The target is an N-acetyltransferase from Rhodobacterales, or possibly one domain of it. Its site consists mostly of loops, with some helix and strand, and mixes acidic side chains with aromatic ones.

Target sequence: MKCQIDYADPTHPQITELLRQSHNLMDELFPDETNNYLEIEALLDKAVHFFAAQDINGKYVGCGAFVLFSDYAEIKSMFVDPNYRGKRIGDALLVHMLGTMADNSVPVVRLETGTLLKSALNLYRKHGFQYCDAFAHYTENNYSVFMEKKLII

The starting design is a 93-residue minibinder: MPRLDLSPLSPELRALVRLLMRRAREEGVDERDIREVVAAARSFAAASTRGGHDLSVVSPDAFRLELLQAVSARNRRARRAARVLYRAFRESE

The two are predicted to dock like this:
Amino acid sequence: MKCQIDYADPTHPQITELLRQSHNLMDELFPDETNNYLEIEALLDKAVHFFAAQDINGKYVGCGAFVLFSDYAEIKSMFVDPNYRGKRIGDALLVHMLGTMADNSVPVVRLETGTLLKSALNLYRKHGFQYCDAFAHYTENNYSVFMEKKLII
Amino acid sequence: MPRLDLSPLSPELRALVRLLMRRAREEGVDERDIREVVAAARSFAAASTRGGHDLSVVSPDAFRLELLQAVSARNRRARRAARVLYRAFRESE
């Protein structure tokens, strides 16, 4: 299935529903309606580049973001509607974001993900990400994997 | 926890951080959590922008970005404090 990836408004109703589904799948987080509003507010920060995938009918079926820090970007908020899994929408989102980071002269991109999320790990490895140490505010733990990719500009 | 010394910050950022901390106290955020988030945000902001520990070069934007990073942290106390400080920052703009 072909999908269109572009900048998107995280407050759009279909996108807020995707974000809610993503948060619900993360049982480790305390669910809180005020937390959802705060997370959306954070996604509106000028340092955040937020993207969504639309199917042929214009339905939002996935999203992803990166945050521009001074010397790297961090991928956040990657989610694909479970009914649209296996259609390479995650690949399309990631390729688009990597291109946008290159256009912004980003020297390296980093992320944190779960050690048991094998499809996510496979996606990132396929696109040249490698294991790295915990960065920024993160600390090493048994549940998190940290990965990075140098972007040669 | 060591006392939080704001004097190394630029006058502009020092005044802003004092405002943010006051707002967080008014919202009922624990003083220790406020101090820990502020200390971490300024240290990481210094490391991210110029390398090292020179707090005098930390810009408000660099500090805001480190608050933004902390908003999604898995540490619940730090996350709550960061959300309140970040919201106060946004309201001060």
């Amino acid at each position: 299935m072909k999908c269109q990836i572009d900048y998107a408004d995280p407050t759009h109703p279909q996108i807020t529903e995707l974000l809610r589904q993503s948060h619900n799948l993360m049982d480790e987080l305390f669910p809180d309606e005020t937390n959802n509003y705060l997370e959306i507010e954070a996604l509106l920060d000028k340092a955040v580049h937020f993207f969504a995938a639309q199917d042929i009918n214009g339905k939002y079926v996935g999203c992803g973001a990166f945050v521009l820090f001074s010397d790297y970007a961090e991928i956040k908020s990657m989610f694909v509607d479970p009914n649209y899994r296996g259609k390479r929408i995650g690949d399309a989102l990631l390729v688009h974001m990597l291109g946008t980071m290159a256009d912004n002269s980003v020297p390296v991109v980093r992320l944190e993900t779960g050690t048991l999320l094998k499809s996510a790990l496979n996606l990132y490895r396929k696109h040249g990400f490698q294991y790295c140490d915990a960065f920024a505010h993160y600390t090493e733990n048994n549940y998190s994997v940290f990965m990075e990719k140098k972007l040669i500009i | 926890m060591p006392r939080l010394d704001l004097s190394p910050l630029s006058p502009e950022l020092r005044a802003l951080v004092r405002l943010l901390m006051r707002r967080a106290r008014e919202e009922g955020v624990d003083e220790r959590d406020i101090r820990e988030v502020v200390a971490a945000a300024r240290s990481f902001a210094a490391a991210s922008t110029r390398g090292g520990h020179d707090l005098s070069v930390v810009s408000p934007d660099a500090f805001r970005l480190e608050l933004l990073q902390a908003v999604s942290a898995r540490n619940r106390r730090a996350r709550r404090a960061a959300r309140v400080l970040y919201r106060a920052f946004r309201e001060s703009e």

All structures and effects described here are model predictions, untested by experiment. Mutations are always in the binder, and target residues are identified as such.

How does the A40G/S72G variant bind compared with the starting design? It is predicted to bind more weakly, so the start remains the current lead. A40 in helix 2 has no stable contact, while S72 in helix 3 hydrogen-bonds to target K76. Losing that hydroxyl may matter, but the variant cannot be placed reliably on the target.

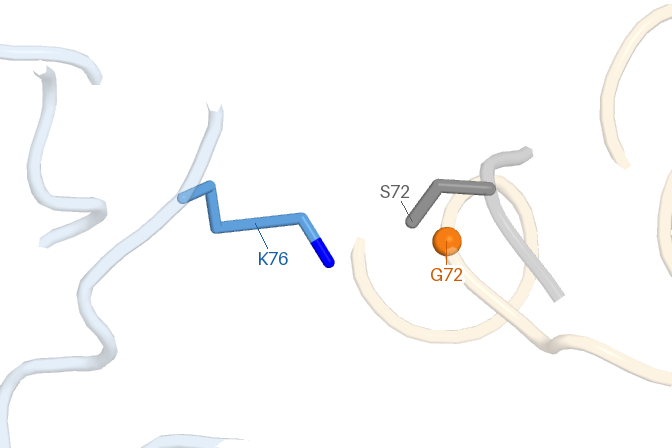
S72G is shown near target K76, with the old side chain gray, the new residue orange and the target's residues blue. Throughout, dashed lines are the polar contacts of just the one model drawn; the text follows the consensus of the predictions, so the two can differ.

Relative to the current lead, is A40G/S72G/R74G a tighter or a looser binder? Tighter, by prediction, and all three mutations are kept. Only R74G distinguishes this trial from the previous one. Loop residue R74 has no lasting contact, whereas G74 grazes target E33, N36 and H137. G72 reaches target K76 through its backbone, and A73 settles against target H137 and Y138, although E66 and R83 lose polar contacts. Glycine's small size and flexibility may let the loop fit more closely.

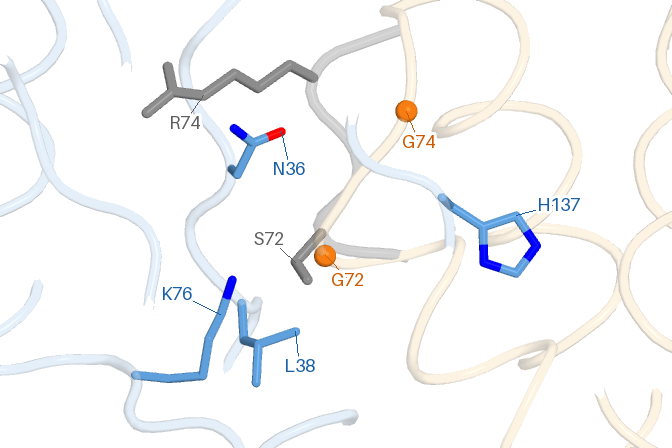
R74G and S72G appear near target N36, L38, K76 and H137, with the old binder laid onto the new pose.

Does R64E strengthen, weaken or preserve binding? It weakens it greatly, by this estimate, and is dropped. R64 in helix 3 forms a salt bridge with target D45, despite lying near the positive target K46. Glutamate would probably repel that aspartate, though the variant has no dependable pose.

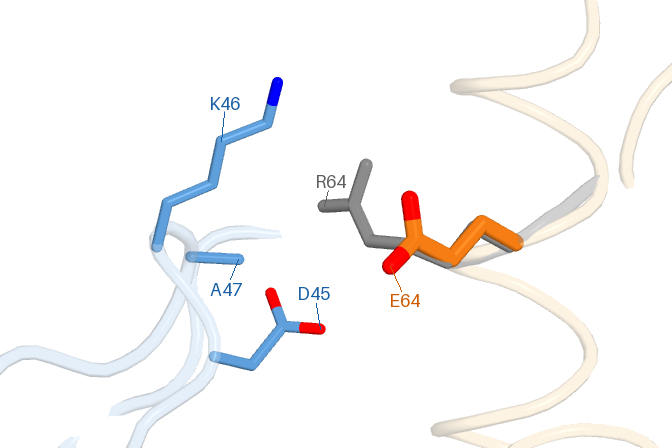
R64E is laid onto the earlier design's pose beside target D45, K46 and A47.

How does G40S/L65I/L68Y compare with the current lead? It is predicted to bind far more weakly and is discarded. G40 only brushes target H137, but in helix 3, L65 rests on target F69 and L68 on target A42 and D45. Different branching or a bulky ring could spoil that fit; with three mutations and no reliable pose, the cause stays open.

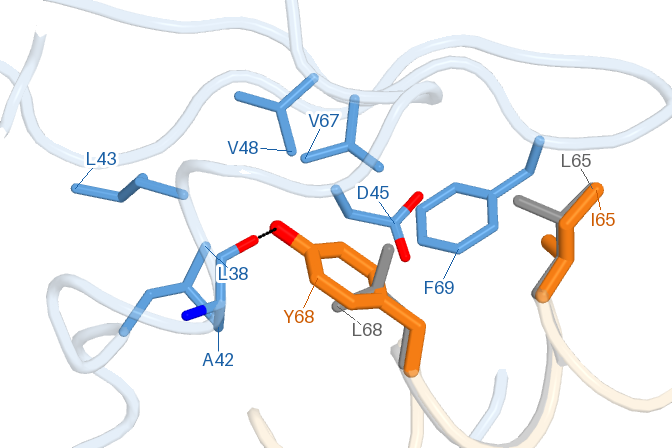
L68Y and L65I are shown with target residues including A42, D45 and F69.

Is V71S a tighter or a looser binder? Tighter in the model, and it becomes the current lead. In helix 3, V71 merely skims target L38, and serine skims target Y37 and L38. Elsewhere, hydrogen bonds form from E66, G72 and R83 to target H137, Y138 and Y37 respectively, while R87 loses its salt bridge to target E41. The smaller, polar residue may help its neighbours settle.

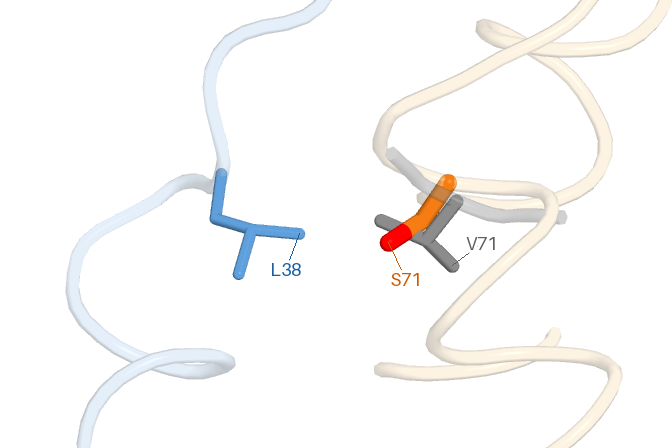
V71S is shown beside target L38.

What is the best estimate of how A47R/E66Q affects binding? Predicted binding is roughly preserved, and the current lead stays. Position 47 in helix 2 makes no stable contact as either residue. At position 66 in helix 3, glutamine keeps glutamate's hydrogen bond to target H137, suggesting that this bond needs no negative charge.

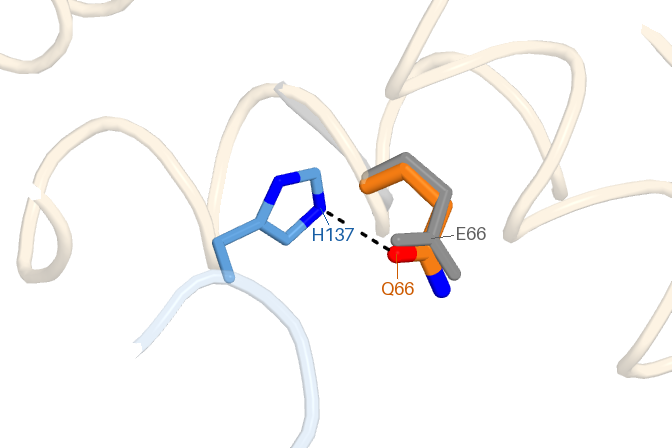
E66Q is shown beside target H137.

How does S59T/Q69H bind compared with the current lead? More weakly, by prediction, so neither mutation is kept. Loop position 59 has no regular partner before or after. In helix 3, histidine retains Q69's packing and its hydrogen bond to target E74, but lacks its bond to the backbone of target H137. G72, G74 and R79 also lose hydrogen bonds, which new salt bridges elsewhere apparently fail to offset.

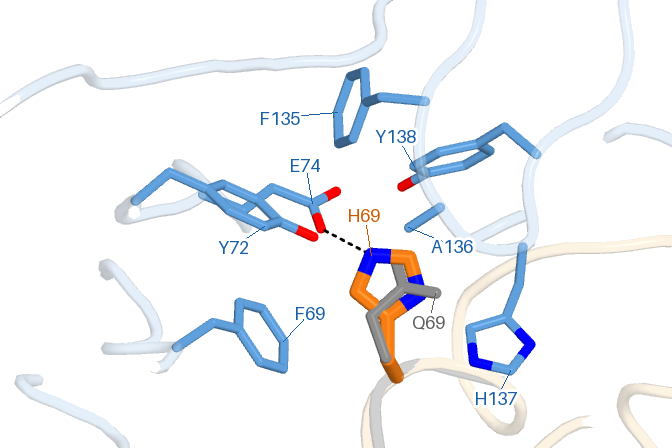
Q69H is shown among target residues including F69, E74, A136, H137 and Y138.

Relative to the current lead, is F44E/A47R tighter or looser? It is modelled as tighter, and both helix 2 mutations carry forward. F44 lies against target A136 and H137, while E44 touches only the histidine, and R47 has no stable contact in this model. These contacts do not explain the gain.

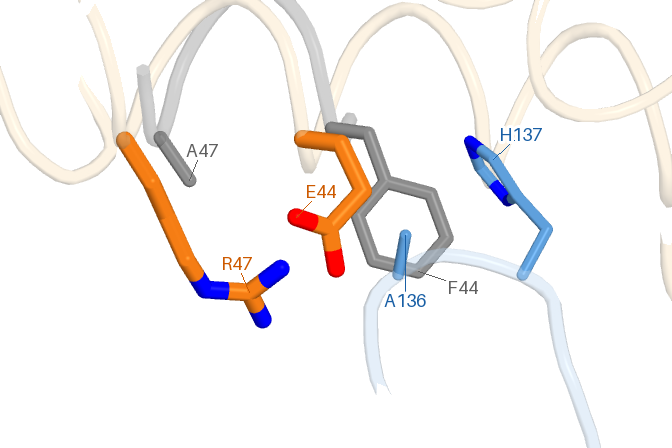
F44E and A47R are shown with target A136 and H137.

Does E44R/G74R strengthen, weaken or preserve binding? It sharply weakens predicted binding and is set aside. E44 leans on target H137, and G74 now shares a backbone-to-backbone hydrogen bond with that residue. Long, positive side chains may disrupt this region, but the variant's placement is uncertain and neither mutation is isolated.

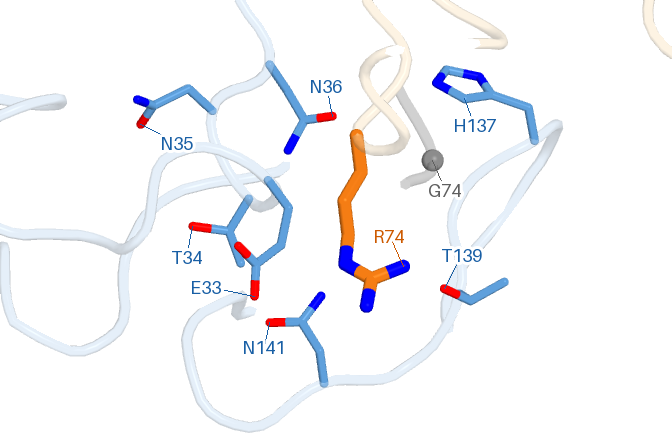
G74R is shown with target residues including E33, N36 and H137.

How does E66Q/R76K bind compared with the current lead? It is expected to bind more tightly and takes its place. Q66 preserves the hydrogen bond to target H137. In helix 4, R76 only grazes target D32 and E33, whereas lysine forms a salt bridge with target D32. That pairing is a plausible contributor, although the mutations arrive together.

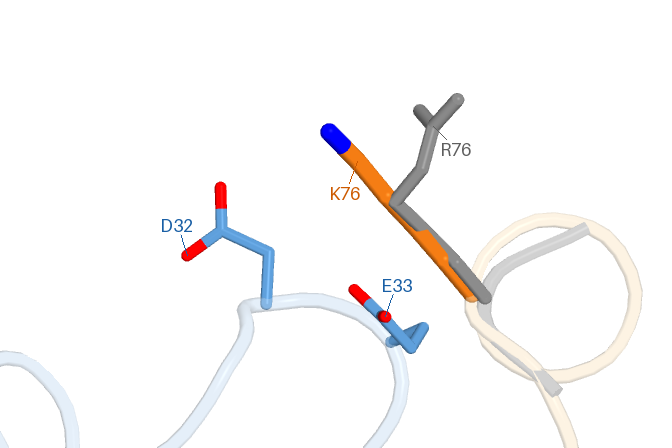
Binder mutation R76K is shown beside target D32 and E33.

Is H53L/G72S/G74K a tighter or a looser binder? Much looser, as computed, so the current lead holds. Loop position 53 remains without a stable contact. S72 meets target N36 and L38 in place of glycine's backbone bond to target K76, and K74 gains a salt bridge with target E112. Meanwhile Q66, Q69 and A73 each lose an interaction with target H137, suggesting that added side chains displace this segment.

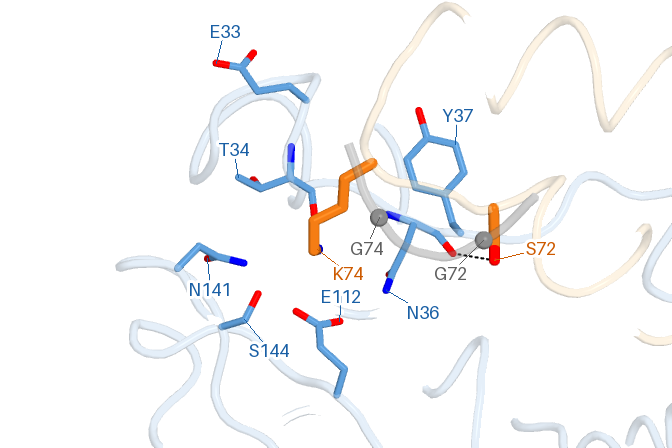
G74K and G72S are shown with target residues including E33, T34, N36 and E112.

What does T49Y/A73W/R79K do to binding? It weakens it greatly, by this estimate, and is dropped. Y49 in helix 2 loses threonine's light touch on target S70. In the loop, W73 trades alanine's contact with target H137 for target N36. R79 in helix 4 hydrogen-bonds to the backbone of target D32, E33 and N35, while lysine keeps only the last. Both loop crowding and the loss of arginine's multiple donors could contribute.

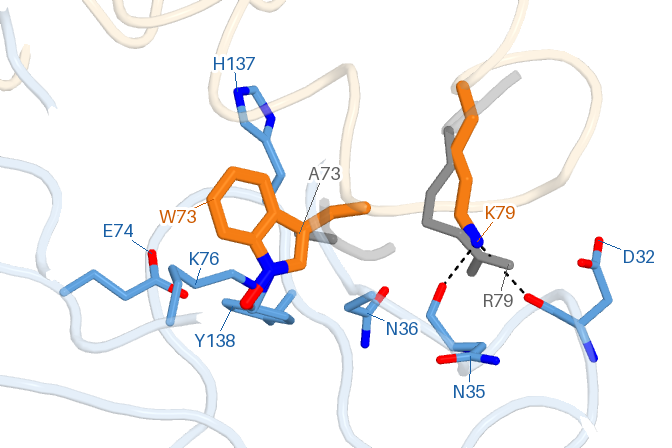
A73W and R79K are shown with target residues including D32, N35, N36, H137 and Y138.

How does S48K/R64N compare with the current lead? It is predicted to bind much more weakly and is not kept. In helix 2, S48's backbone bond to target S70 gives way to lysine packing against target D71, and R47 loses the salt bridge it now has with that aspartate. Short, neutral N64 scarcely reaches target D45. Together with R64E, this suggests that R64's salt bridge matters.

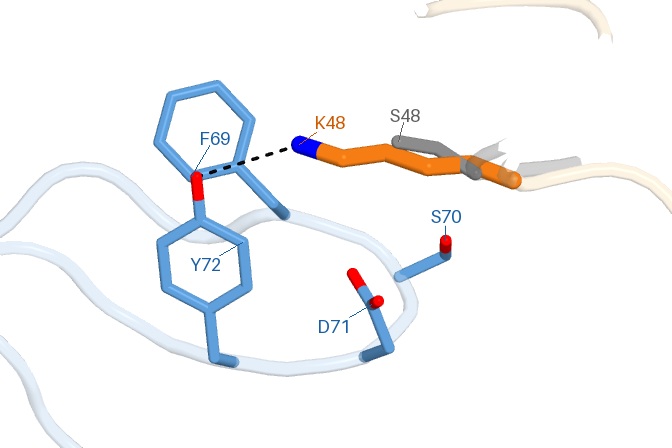
S48K is shown with target F69, S70, D71 and Y72.

Is L19D tighter or looser than the current lead? Neither; predicted affinity is about the same, and the mutation is left out. Position 19 in helix 1 has no stable target contact either way, which probably explains the tolerance, although R87 gains packing against target E41.

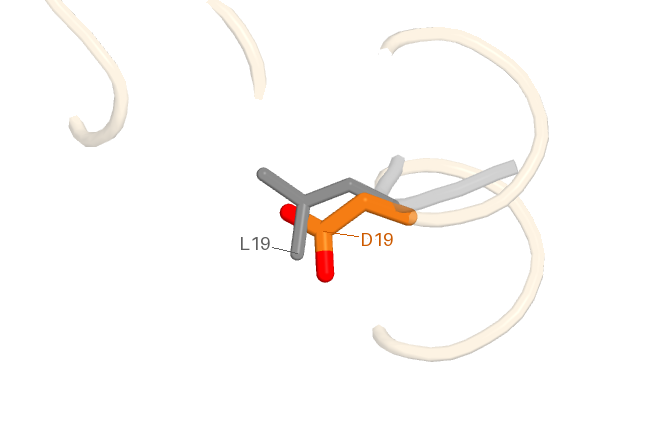
L19D is shown with no target residue close enough to draw.

Does G74Q strengthen, weaken or preserve binding? It weakens it severely in the model, so glycine stays. G74 lightly touches the surrounding target loops, while glutamine packs against target Y138 and hydrogen-bonds to target T139 and S144. However, E44's packing and Q69's hydrogen bond with target H137 disappear, as does G72's bond to target K76. This single mutation suggests that making room for a large side chain here costs more than its new bonds repay.

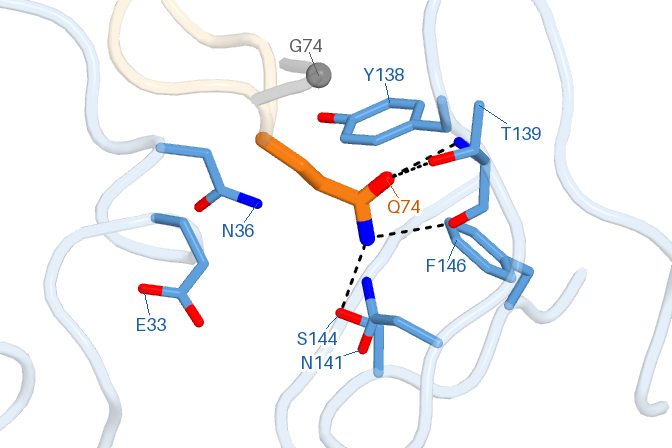
G74Q is shown with target residues including Y138, T139 and S144.

How does Q66T/K76Y bind compared with the current lead? It is predicted to bind more weakly and is discarded. The shorter T66 only brushes target H137, losing glutamine's hydrogen bond. Y76 rests against target E33 but cannot replace lysine's salt bridge to target D32. Either loss could account for the decline.

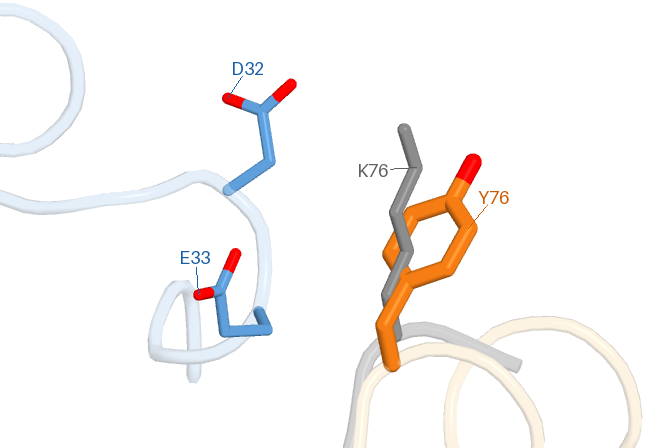
Binder mutation K76Y is shown beside target D32 and E33.

The best design overall comes from the E66Q/R76K trial and carries A40G, F44E, A47R, E66Q, V71S, S72G, R74G and R76K. It is predicted to bind far better than the start, with a confidently modelled interface.

Its sequence is: MPRLDLSPLSPELRALVRLLMRRAREEGVDERDIREVVAGARSEAARSTRGGHDLSVVSPDAFRLQLLQASGAGNKRARRAARVLYRAFRESE

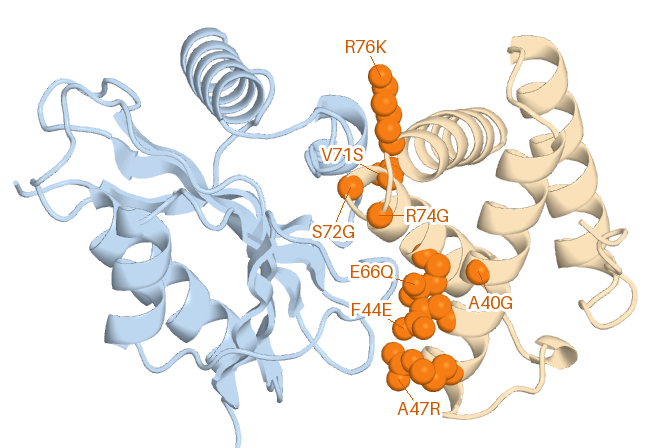
The whole final complex is shown with the target pale blue, the binder pale orange and side chains that differ from the start as orange spheres.

For this target, the predictions favor an interface centred on helix 3. L65 and L68 supply nonpolar packing, the amides of Q66 and Q69 hydrogen-bond to target H137, and D61 and R64 pair with target K46 and D45 respectively. Positive side chains complement the acidic surroundings: binder R47 meets target D71, binder K76 meets target D32, and R83 and R87 meet target E39. R79 donates hydrogen bonds to the target's loop backbone, while Y86 adds packing and a bond to target D45.

The predictions also favor small residues from S71 through G74, especially glycine at 74. They argue against adding bulk there, removing the positive charge at 64, or gaining new contacts at the expense of those around target H137.